A minibinder against the ribonuclease VapC

A leucine in a loop near the C-terminus marks this site on the Streptomyces ribonuclease VapC. It follows a glycine and an alanine and begins a run of three leucines, giving a greasy stretch with an arginine on one flank and glutamates on the other. The starting design was an 84-residue minibinder that laid its helices 2 and 3 against this surface.

Target sequence: MIYLLDTNVVAEITTRPKPAPAVVAWARSVPAPALHLSVITIAEIEAGIEGTRDLVRRTAFERALTDVRERYRDRIAAIGEREALAYLALHRRLKSAGTSIDPPDALIAATALTNGWTLVSRNTKHLARSGALLLNPWEYEG

Starting binder: MSKDSPSYKFLEKKLGKEDFEDFFLSFQYNPKAFKIEDIRNSPVFKIFFFNEKNILKRKGVKVSDEELKKALEEFMKEYLEELQ

The two are predicted to dock like this:
Amino acid sequence: MIYLLDTNVVAEITTRPKPAPAVVAWARSVPAPALHLSVITIAEIEAGIEGTRDLVRRTAFERALTDVRERYRDRIAAIGEREALAYLALHRRLKSAGTSIDPPDALIAATALTNGWTLVSRNTKHLARSGALLLNPWEYEG
Amino acid sequence: MSKDSPSYKFLEKKLGKEDFEDFFLSFQYNPKAFKIEDIRNSPVFKIFFFNEKNILKRKGVKVSDEELKKALEEFMKEYLEELQ
Repeated sequence: MIYLLDTNVVAEITTRPKPAPAVVAWARSVPAPALHLSVITIAEIEAGIEGTRDLVRRTAFERALTDVRERYRDRIAAIGEREALAYLALHRRLKSAGTSIDPPDALIAATALTNGWTLVSRNTKHLARSGALLLNPWEYEG
Repeated sequence: MSKDSPSYKFLEKKLGKEDFEDFFLSFQYNPKAFKIEDIRNSPVFKIFFFNEKNILKRKGVKVSDEELKKALEEFMKEYLEELQ
């Protein structure tokens, strides 16, 4: 089983001083090679750094991003043709159902769908209409 | 899949229409994860069980683990058999 972590899950396990115990327990129950990120998550962290004015906090976030890039070096999923096609199909399906998912989240969901991966997020109700397999690690019970 | 199926009726009633539809959608997009002869031992089955159990817990709906596992297994088996 491959797990695609959304940006909030990555932030919880890498930058939070006191991460939620359920999320830590879940992450420890999964082999490290099974944990993957999207390139979209890297871009979202970079954008967050650009928006941070406090030098101490910004420096800490830059160090965290460096650690994330190294830890997940071979497990950062690109957005290629397969993901782009799945994203467009998902977008059309949601539009005809009268709903939408914001493009960063929809691209991550499309990545999970194309690869048959489980999308790991706190916000599983928001993502439910994507059809992706979902897991909320804040609800993990050991 | 027939709406008269006992597993369909059980899951729709316990989860409610909207949550049942989300469950069904996720299952329909991920059918390759199952072997019809051994549904319960699939890692993906454990994810569905975990998710639906948490929904029922939040709604205060009392269903035992075995009742939920049985209903999920029967529903998935019936659907997969219809695809063959």

All structures and outcomes here were computational predictions, with no experimental check.

That leucine was the target's L133, and the binder's N30, V44 and F48 gathered around it. On helix 2, D22 formed a salt bridge with target R129, L25 lay against R129 and G131, Y29 hydrogen-bonded to R93, and S26 and N30 bonded to the loop's backbone. On helix 3, I47 rested on target T118, N51 hydrogen-bonded to the backbone of L134, and F50, N54, K57 and R58 met the acidic tail around E139 and E141. Each mutant was made from, and compared with, the best design so far, called the incumbent.

1. N30→Q left predicted binding about the same. The asparagine on helix 2 had hydrogen-bonded to the backbone of target G131 and leaned on L133, whereas the glutamine, one methylene longer, only grazed L133. Binder Y29 picked up target L113 and I47 picked up L133, but S26 lost its backbone bond, and L25 and Y29 came away from the target's arginines. Gains and losses may have cancelled, and the starting design remained the incumbent.

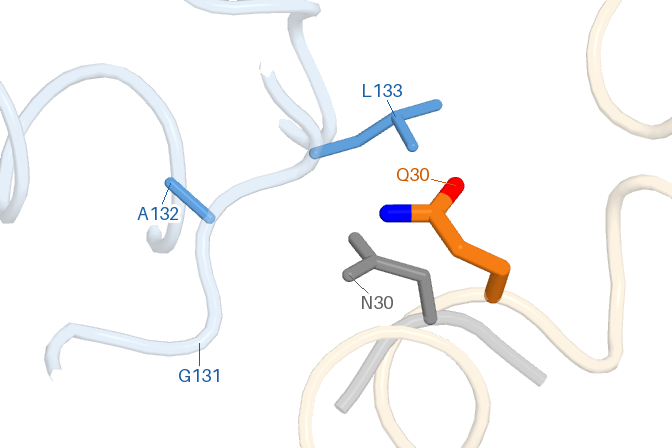
N30→Q beside target G131, A132 and L133, with the old side chain in gray, the new one in orange and the target's residues in blue. Each close-up shows one of several predicted models, with close polar atoms joined by dashes; the discussion ignores those that don't recur across predictions.

2. L25→Y + I47→Q was predicted to impair binding severely. The leucine had covered target R129 and G131 and the isoleucine had sat on T118, but the mutant could not be placed with confidence. A larger ring might have crowded the loop, or a polar amide might have been a poor substitute for a nonpolar contact. With both helices edited, neither could be singled out.

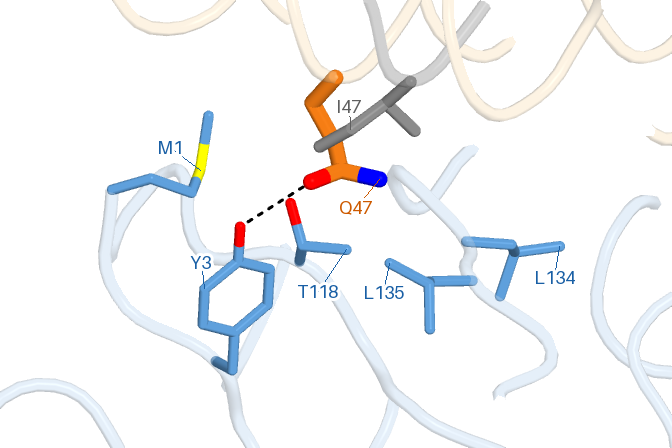
I47→Q with target M1, Y3, T118, L134 and L135.

3. P31→A had a large positive predicted effect and became the incumbent. Neither residue at this helix 2 position made steady contact with the target, so the benefit was presumably indirect. Proline lacks a backbone NH and restricts the chain, and alanine may have let the helix settle differently. Binder Y29 gained target L113 and I47 gained L133, while N30 lost its bond to G131. The same shifts had appeared in mutant 1 without benefit, so they did not by themselves explain the gain.

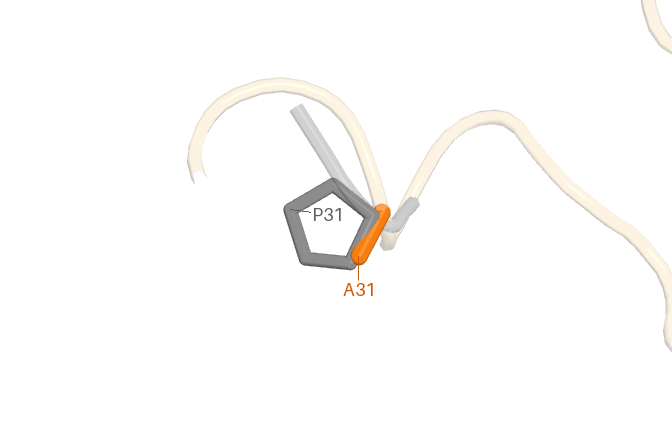
P31→A, with no target residue close enough to be drawn.

4. N54→H ranked far lower than the incumbent. The asparagine on helix 3 had rested against target E139, and the histidine kept that contact and added a hydrogen bond to the same glutamate. The contacts did not account for the drop, a reminder that an extra hydrogen bond need not make a better design.

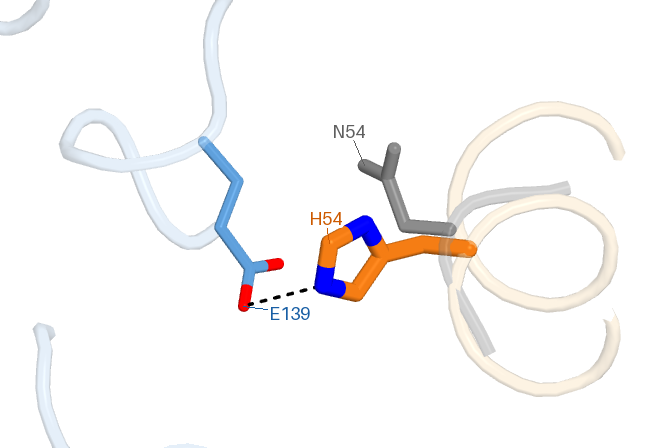
N54→H next to target E139.

5. S26→A made no appreciable difference to the ranking and was not kept. In the incumbent, this helix 2 serine only brushed target G131, A132 and L133, and the alanine similarly brushed G131 and A132. With no steady hydrogen bond to give up, the hydroxyl was apparently dispensable.

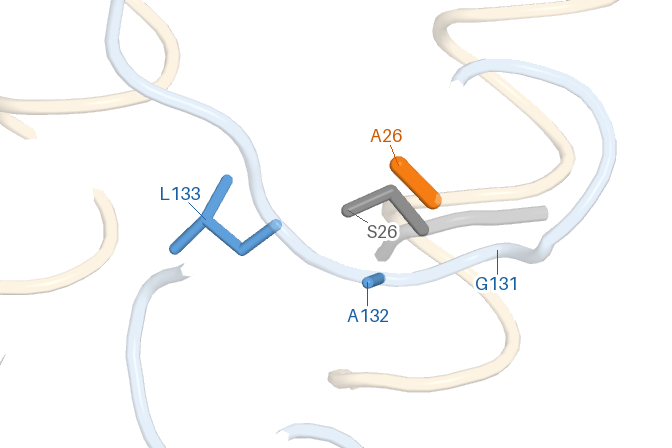
S26→A facing target G131, A132 and L133.

6. For L25→D, the predicted effect was strongly negative. The leucine had lain on target G131, and with aspartate there the binder had no reliable placement. Glycine leaves the backbone exposed as a flat surface that a nonpolar side chain can cover. A short carboxylate would cover it poorly and be costly to strip of water, even with target R129 nearby. Being a single edit, this tied the loss directly to position 25.

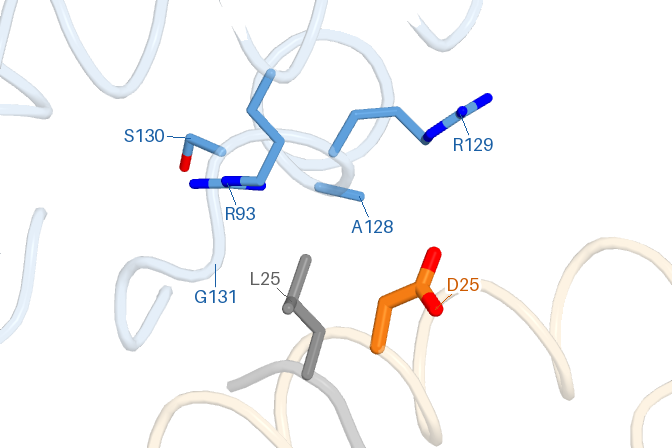
L25→D among target R93, A128, R129, S130 and G131.

7. E18→D + N51→D ranked much lower, and no dependable model of the complex emerged. In the incumbent, E18 on helix 2 had formed a salt bridge with target R129, and N51 had hydrogen-bonded to the backbone of L134. The first edit kept the charge but shortened its reach. The second kept the shape but replaced an amide, which can donate a hydrogen bond, with a carboxylate, which cannot. Either could have been responsible.

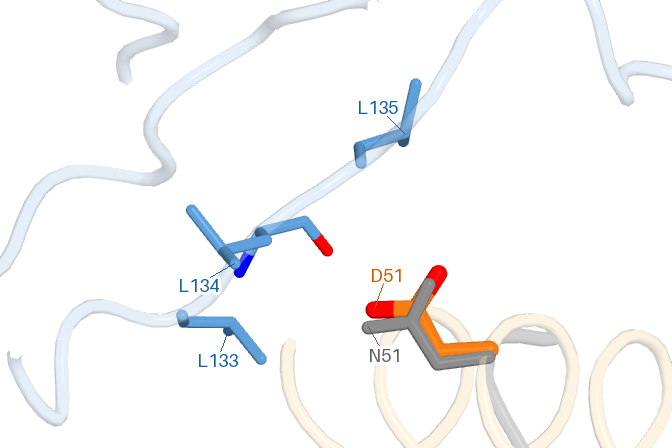
N51→D, laid onto the earlier design's pose, with target L133, L134 and L135.

8. L25→E + N51→H was predicted to impair binding sharply. The leucine's contact with target G131 and the asparagine's bond to L134 gave way to an uncertain binding mode. Another acid at position 25 might have been enough, given mutant 6, so this said little about whether a histidine ring could stand in for the amide at 51.

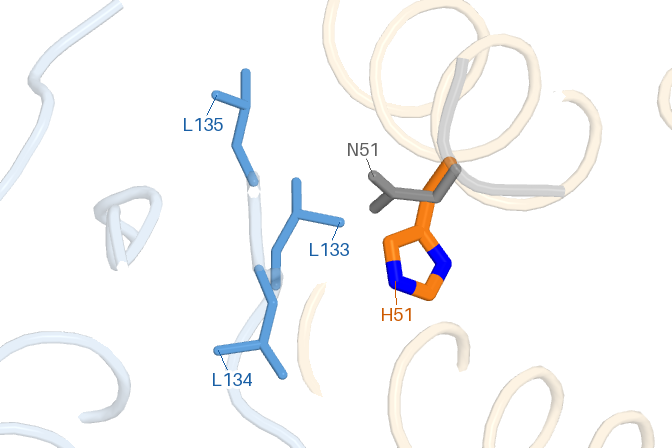
N51→H, superposed on the earlier design's pose, beside target L133, L134 and L135.

9. With F48→I + F50→R, the ranking hardly moved, and the incumbent stayed. On helix 3, the isoleucine still lay on target L133, as the phenylalanine had. The arginine kept contact with target Y140 but gave up L135 and E139, forming no salt bridge despite the nearby acids. Binder S26 settled on G131, while V44 left target M1 and N51 lost its backbone bond. Neither aromatic ring seemed essential, nor, in this setting, did that bond.

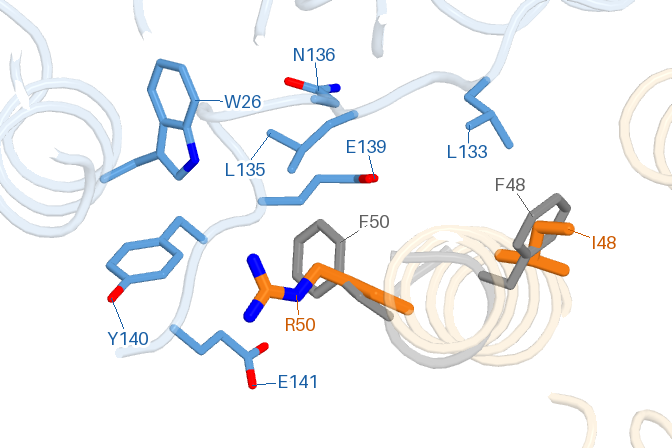
F48→I + F50→R with the target's W26, L133, L135, E139, Y140 and E141.

10. P43→W had a large negative predicted effect. This helix 3 proline had made only glancing contact with target M1, and the tryptophan mutant had no well-defined position on the target. The indole may have been too bulky, or the proline may have helped shape the helix. Replacing a proline was evidently no general recipe for improvement.

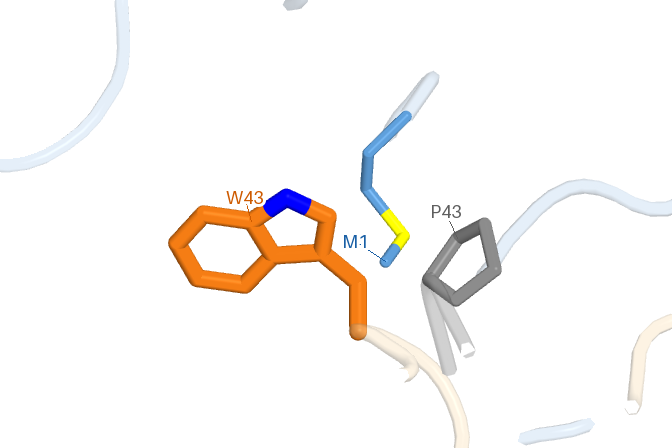
P43→W near target M1.

11. D22→Y + I47→W fell far below the incumbent in the ranking. The aspartate had touched target A128 and paired with R129, while the isoleucine had nestled among M1, T118 and L133. The mutant's placement was too uncertain to read new contacts from. Removing the charge and forcing a large ring into an occupied space were both plausible causes, and the pair did not distinguish them.

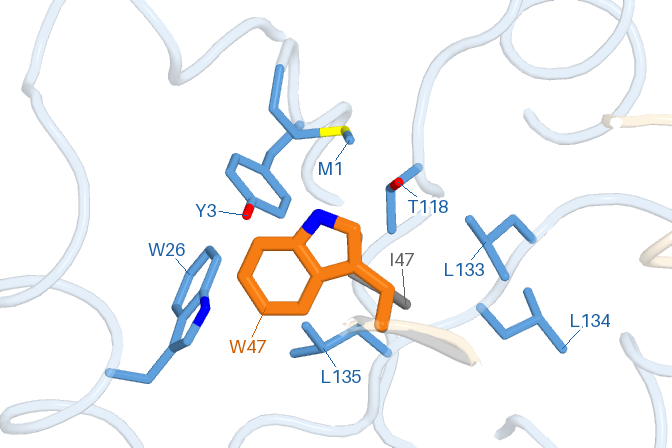
I47→W, laid onto the earlier design's pose, amid the target's M1, Y3, W26, T118, L133, L134 and L135.

12. N30→H + V44→I was about neutral for predicted binding and was not carried forward. The histidine rested on target A132 and L133, where the asparagine had only skimmed the loop. On helix 3, the isoleucine touched target M1 and L133 just as the valine had, and binder S26 gained a hydrogen bond to the G131 backbone. There seemed to be room for modestly larger side chains here, but no reward for them.

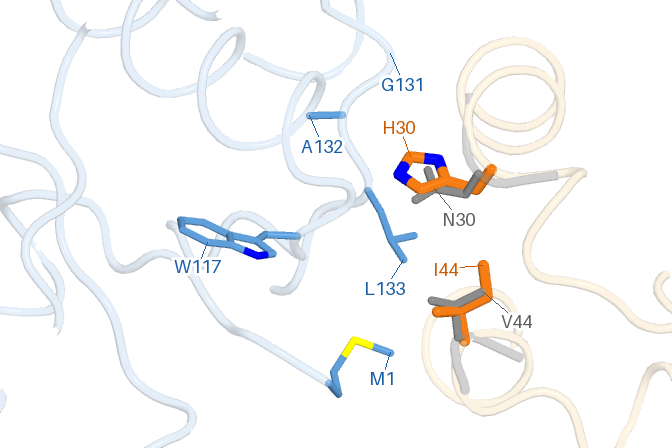
N30→H + V44→I with target M1, W117, G131, A132 and L133.

13. N30→Q + N54→K was predicted to improve binding and took over as the incumbent. The glutamine now lay properly against target L133. The lysine kept the contact with target E139 and formed a salt bridge with E141, which binder K57 relinquished. S26 gained a bond to the G131 backbone, and Y29 left target R93. A long, flexible cation suits this acidic tail, perhaps better than the short histidine of mutant 4. Still, N30→Q had been neutral only before P31→A was in place, so the lysine could not be given sole credit.

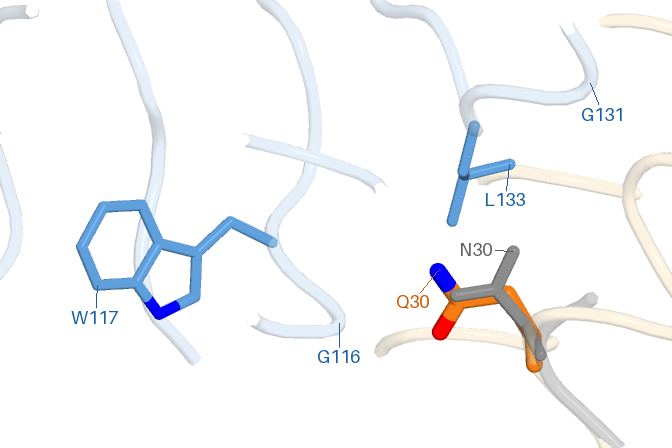
N30→Q with target G116, W117, G131 and L133.

14. S26→A + V44→A ranked higher, and both edits were carried forward. The serine's hydrogen bond to the backbone of target G131 became a light touch on G131 and A132, and the valine's contact with M1 became a light touch on M1 and L133. Binder E18 also came away from target R129. These thinner contacts did not explain the gain, although alanine favors helices and small side chains might have eased the fit. S26→A alone had been neutral on an earlier incumbent, which hinted at a role for position 44 without establishing it.

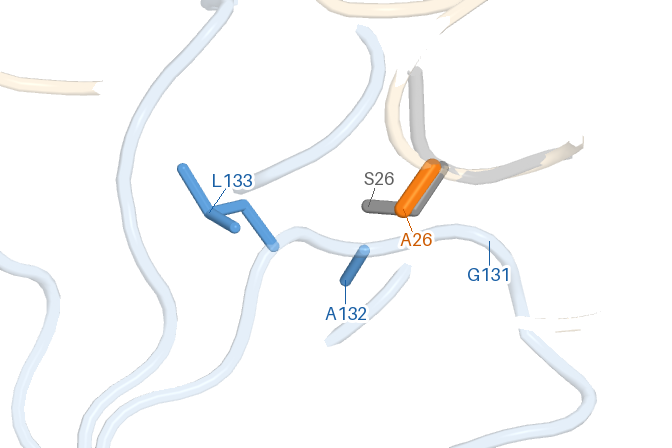
S26→A beside target G131, A132 and L133.

15. The predicted effect of A44→Y + K54→D was heavily negative, with no trustworthy arrangement of the two chains. The alanine had only just reached target M1 and L133, and the lysine had paired with E141. Tyrosine might have overfilled a spot that had accepted alanine, valine and isoleucine, while aspartate would have put a negative charge beside the target's glutamates. Their separate costs were unknown.

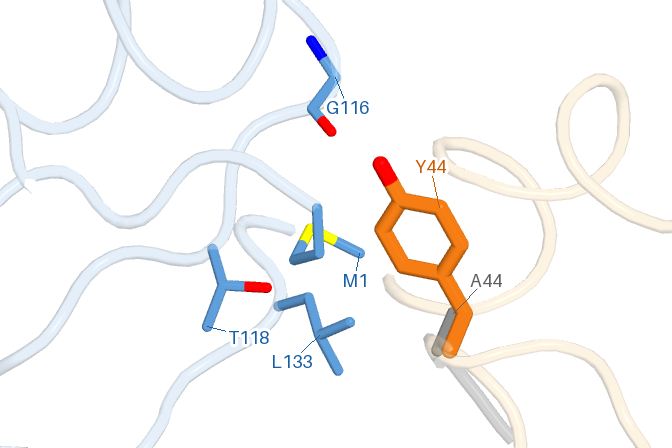
A44→Y, superposed on the earlier design's pose, with target M1, G116, T118 and L133.

16. L25→Y + I47→Y ranked far lower. The leucine had covered target G131 and the isoleucine had fitted against T118, L133 and L135, whereas the double tyrosine mutant found no convincing position. Both spots may have preferred compact aliphatic side chains to rigid rings. L25→Y was shared with mutant 2, however, and could have accounted for both results.

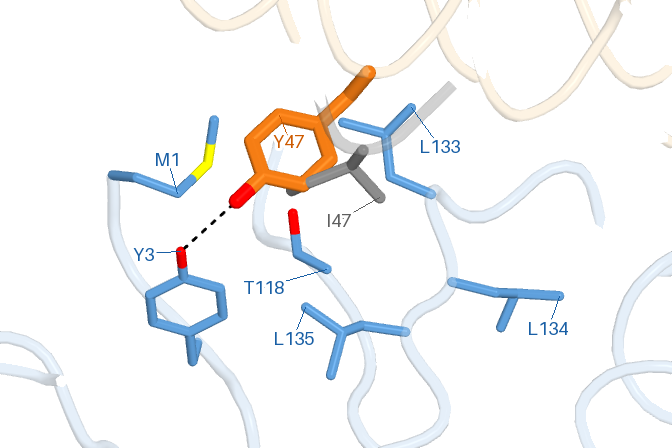
I47→Y among target M1, Y3, T118, L133, L134 and L135.

17. Y29→G + I47→R was predicted to impair binding greatly, leaving the complex poorly defined. The tyrosine had spanned target L113 and G131, and the isoleucine had occupied the patch formed by T118, L133 and L135. Glycine would have removed that ring and loosened helix 2, while arginine would have brought a charge into largely nonpolar surroundings. Either might have sufficed.

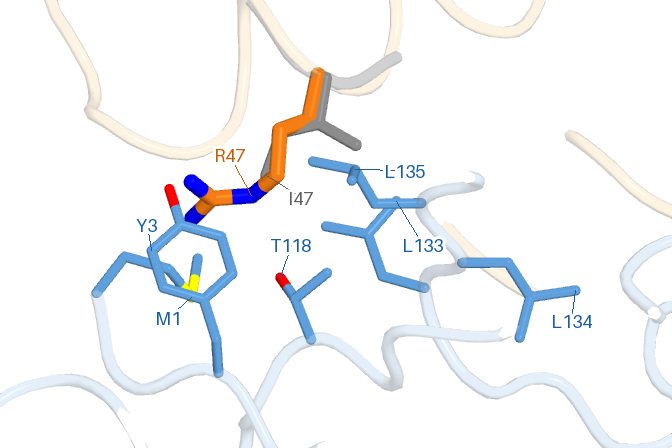
I47→R with target M1, Y3, T118, L133, L134 and L135.

The best design overall was mutant 14, which carried S26→A + N30→Q + P31→A + V44→A + N54→K. It ranked far higher than the starting design, and its interface was predicted with confidence.

Final binder: MSKDSPSYKFLEKKLGKEDFEDFFLAFQYQAKAFKIEDIRNSPAFKIFFFNEKKILKRKGVKVSDEELKKALEEFMKEYLEELQ

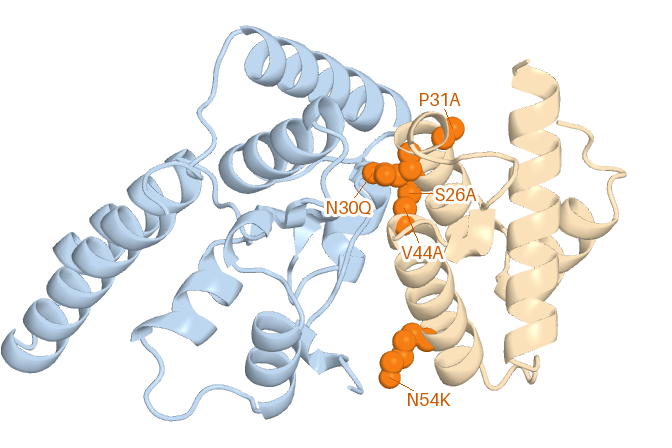
The whole final complex, with the target in pale blue, the binder in pale orange and the side chains that differ from the start as orange spheres.

For this target, the predictions favored a close, mostly nonpolar fit around the L133 loop, with complementary charges on either flank. On binder helix 2, that meant leucine at 25 over target G131, tyrosine at 29 against L113 and G131, and the acidic D22 paired with R129. On helix 3, it meant the branched aliphatic I47 on target T118, L133 and L135, the amide of N51 at the L134 backbone, and lysine at 54 reaching E141. Binder Q30 and F48 also covered L133, and F50 lay on E139, though these positions tolerated other side chains. Small residues served well at 26 and 44, and alanine in place of proline at 31 gave the clearest single gain without steadily touching the target.

The predictions argued most directly against aspartate at binder position 25, tryptophan at 43 and histidine at 54. Bulky or polar replacements for I47, loss of D22 or Y29, shortening of E18, changes to N51, tyrosine at 25 or 44 and an acid at 54 also looked best avoided, though each was seen only alongside a second edit.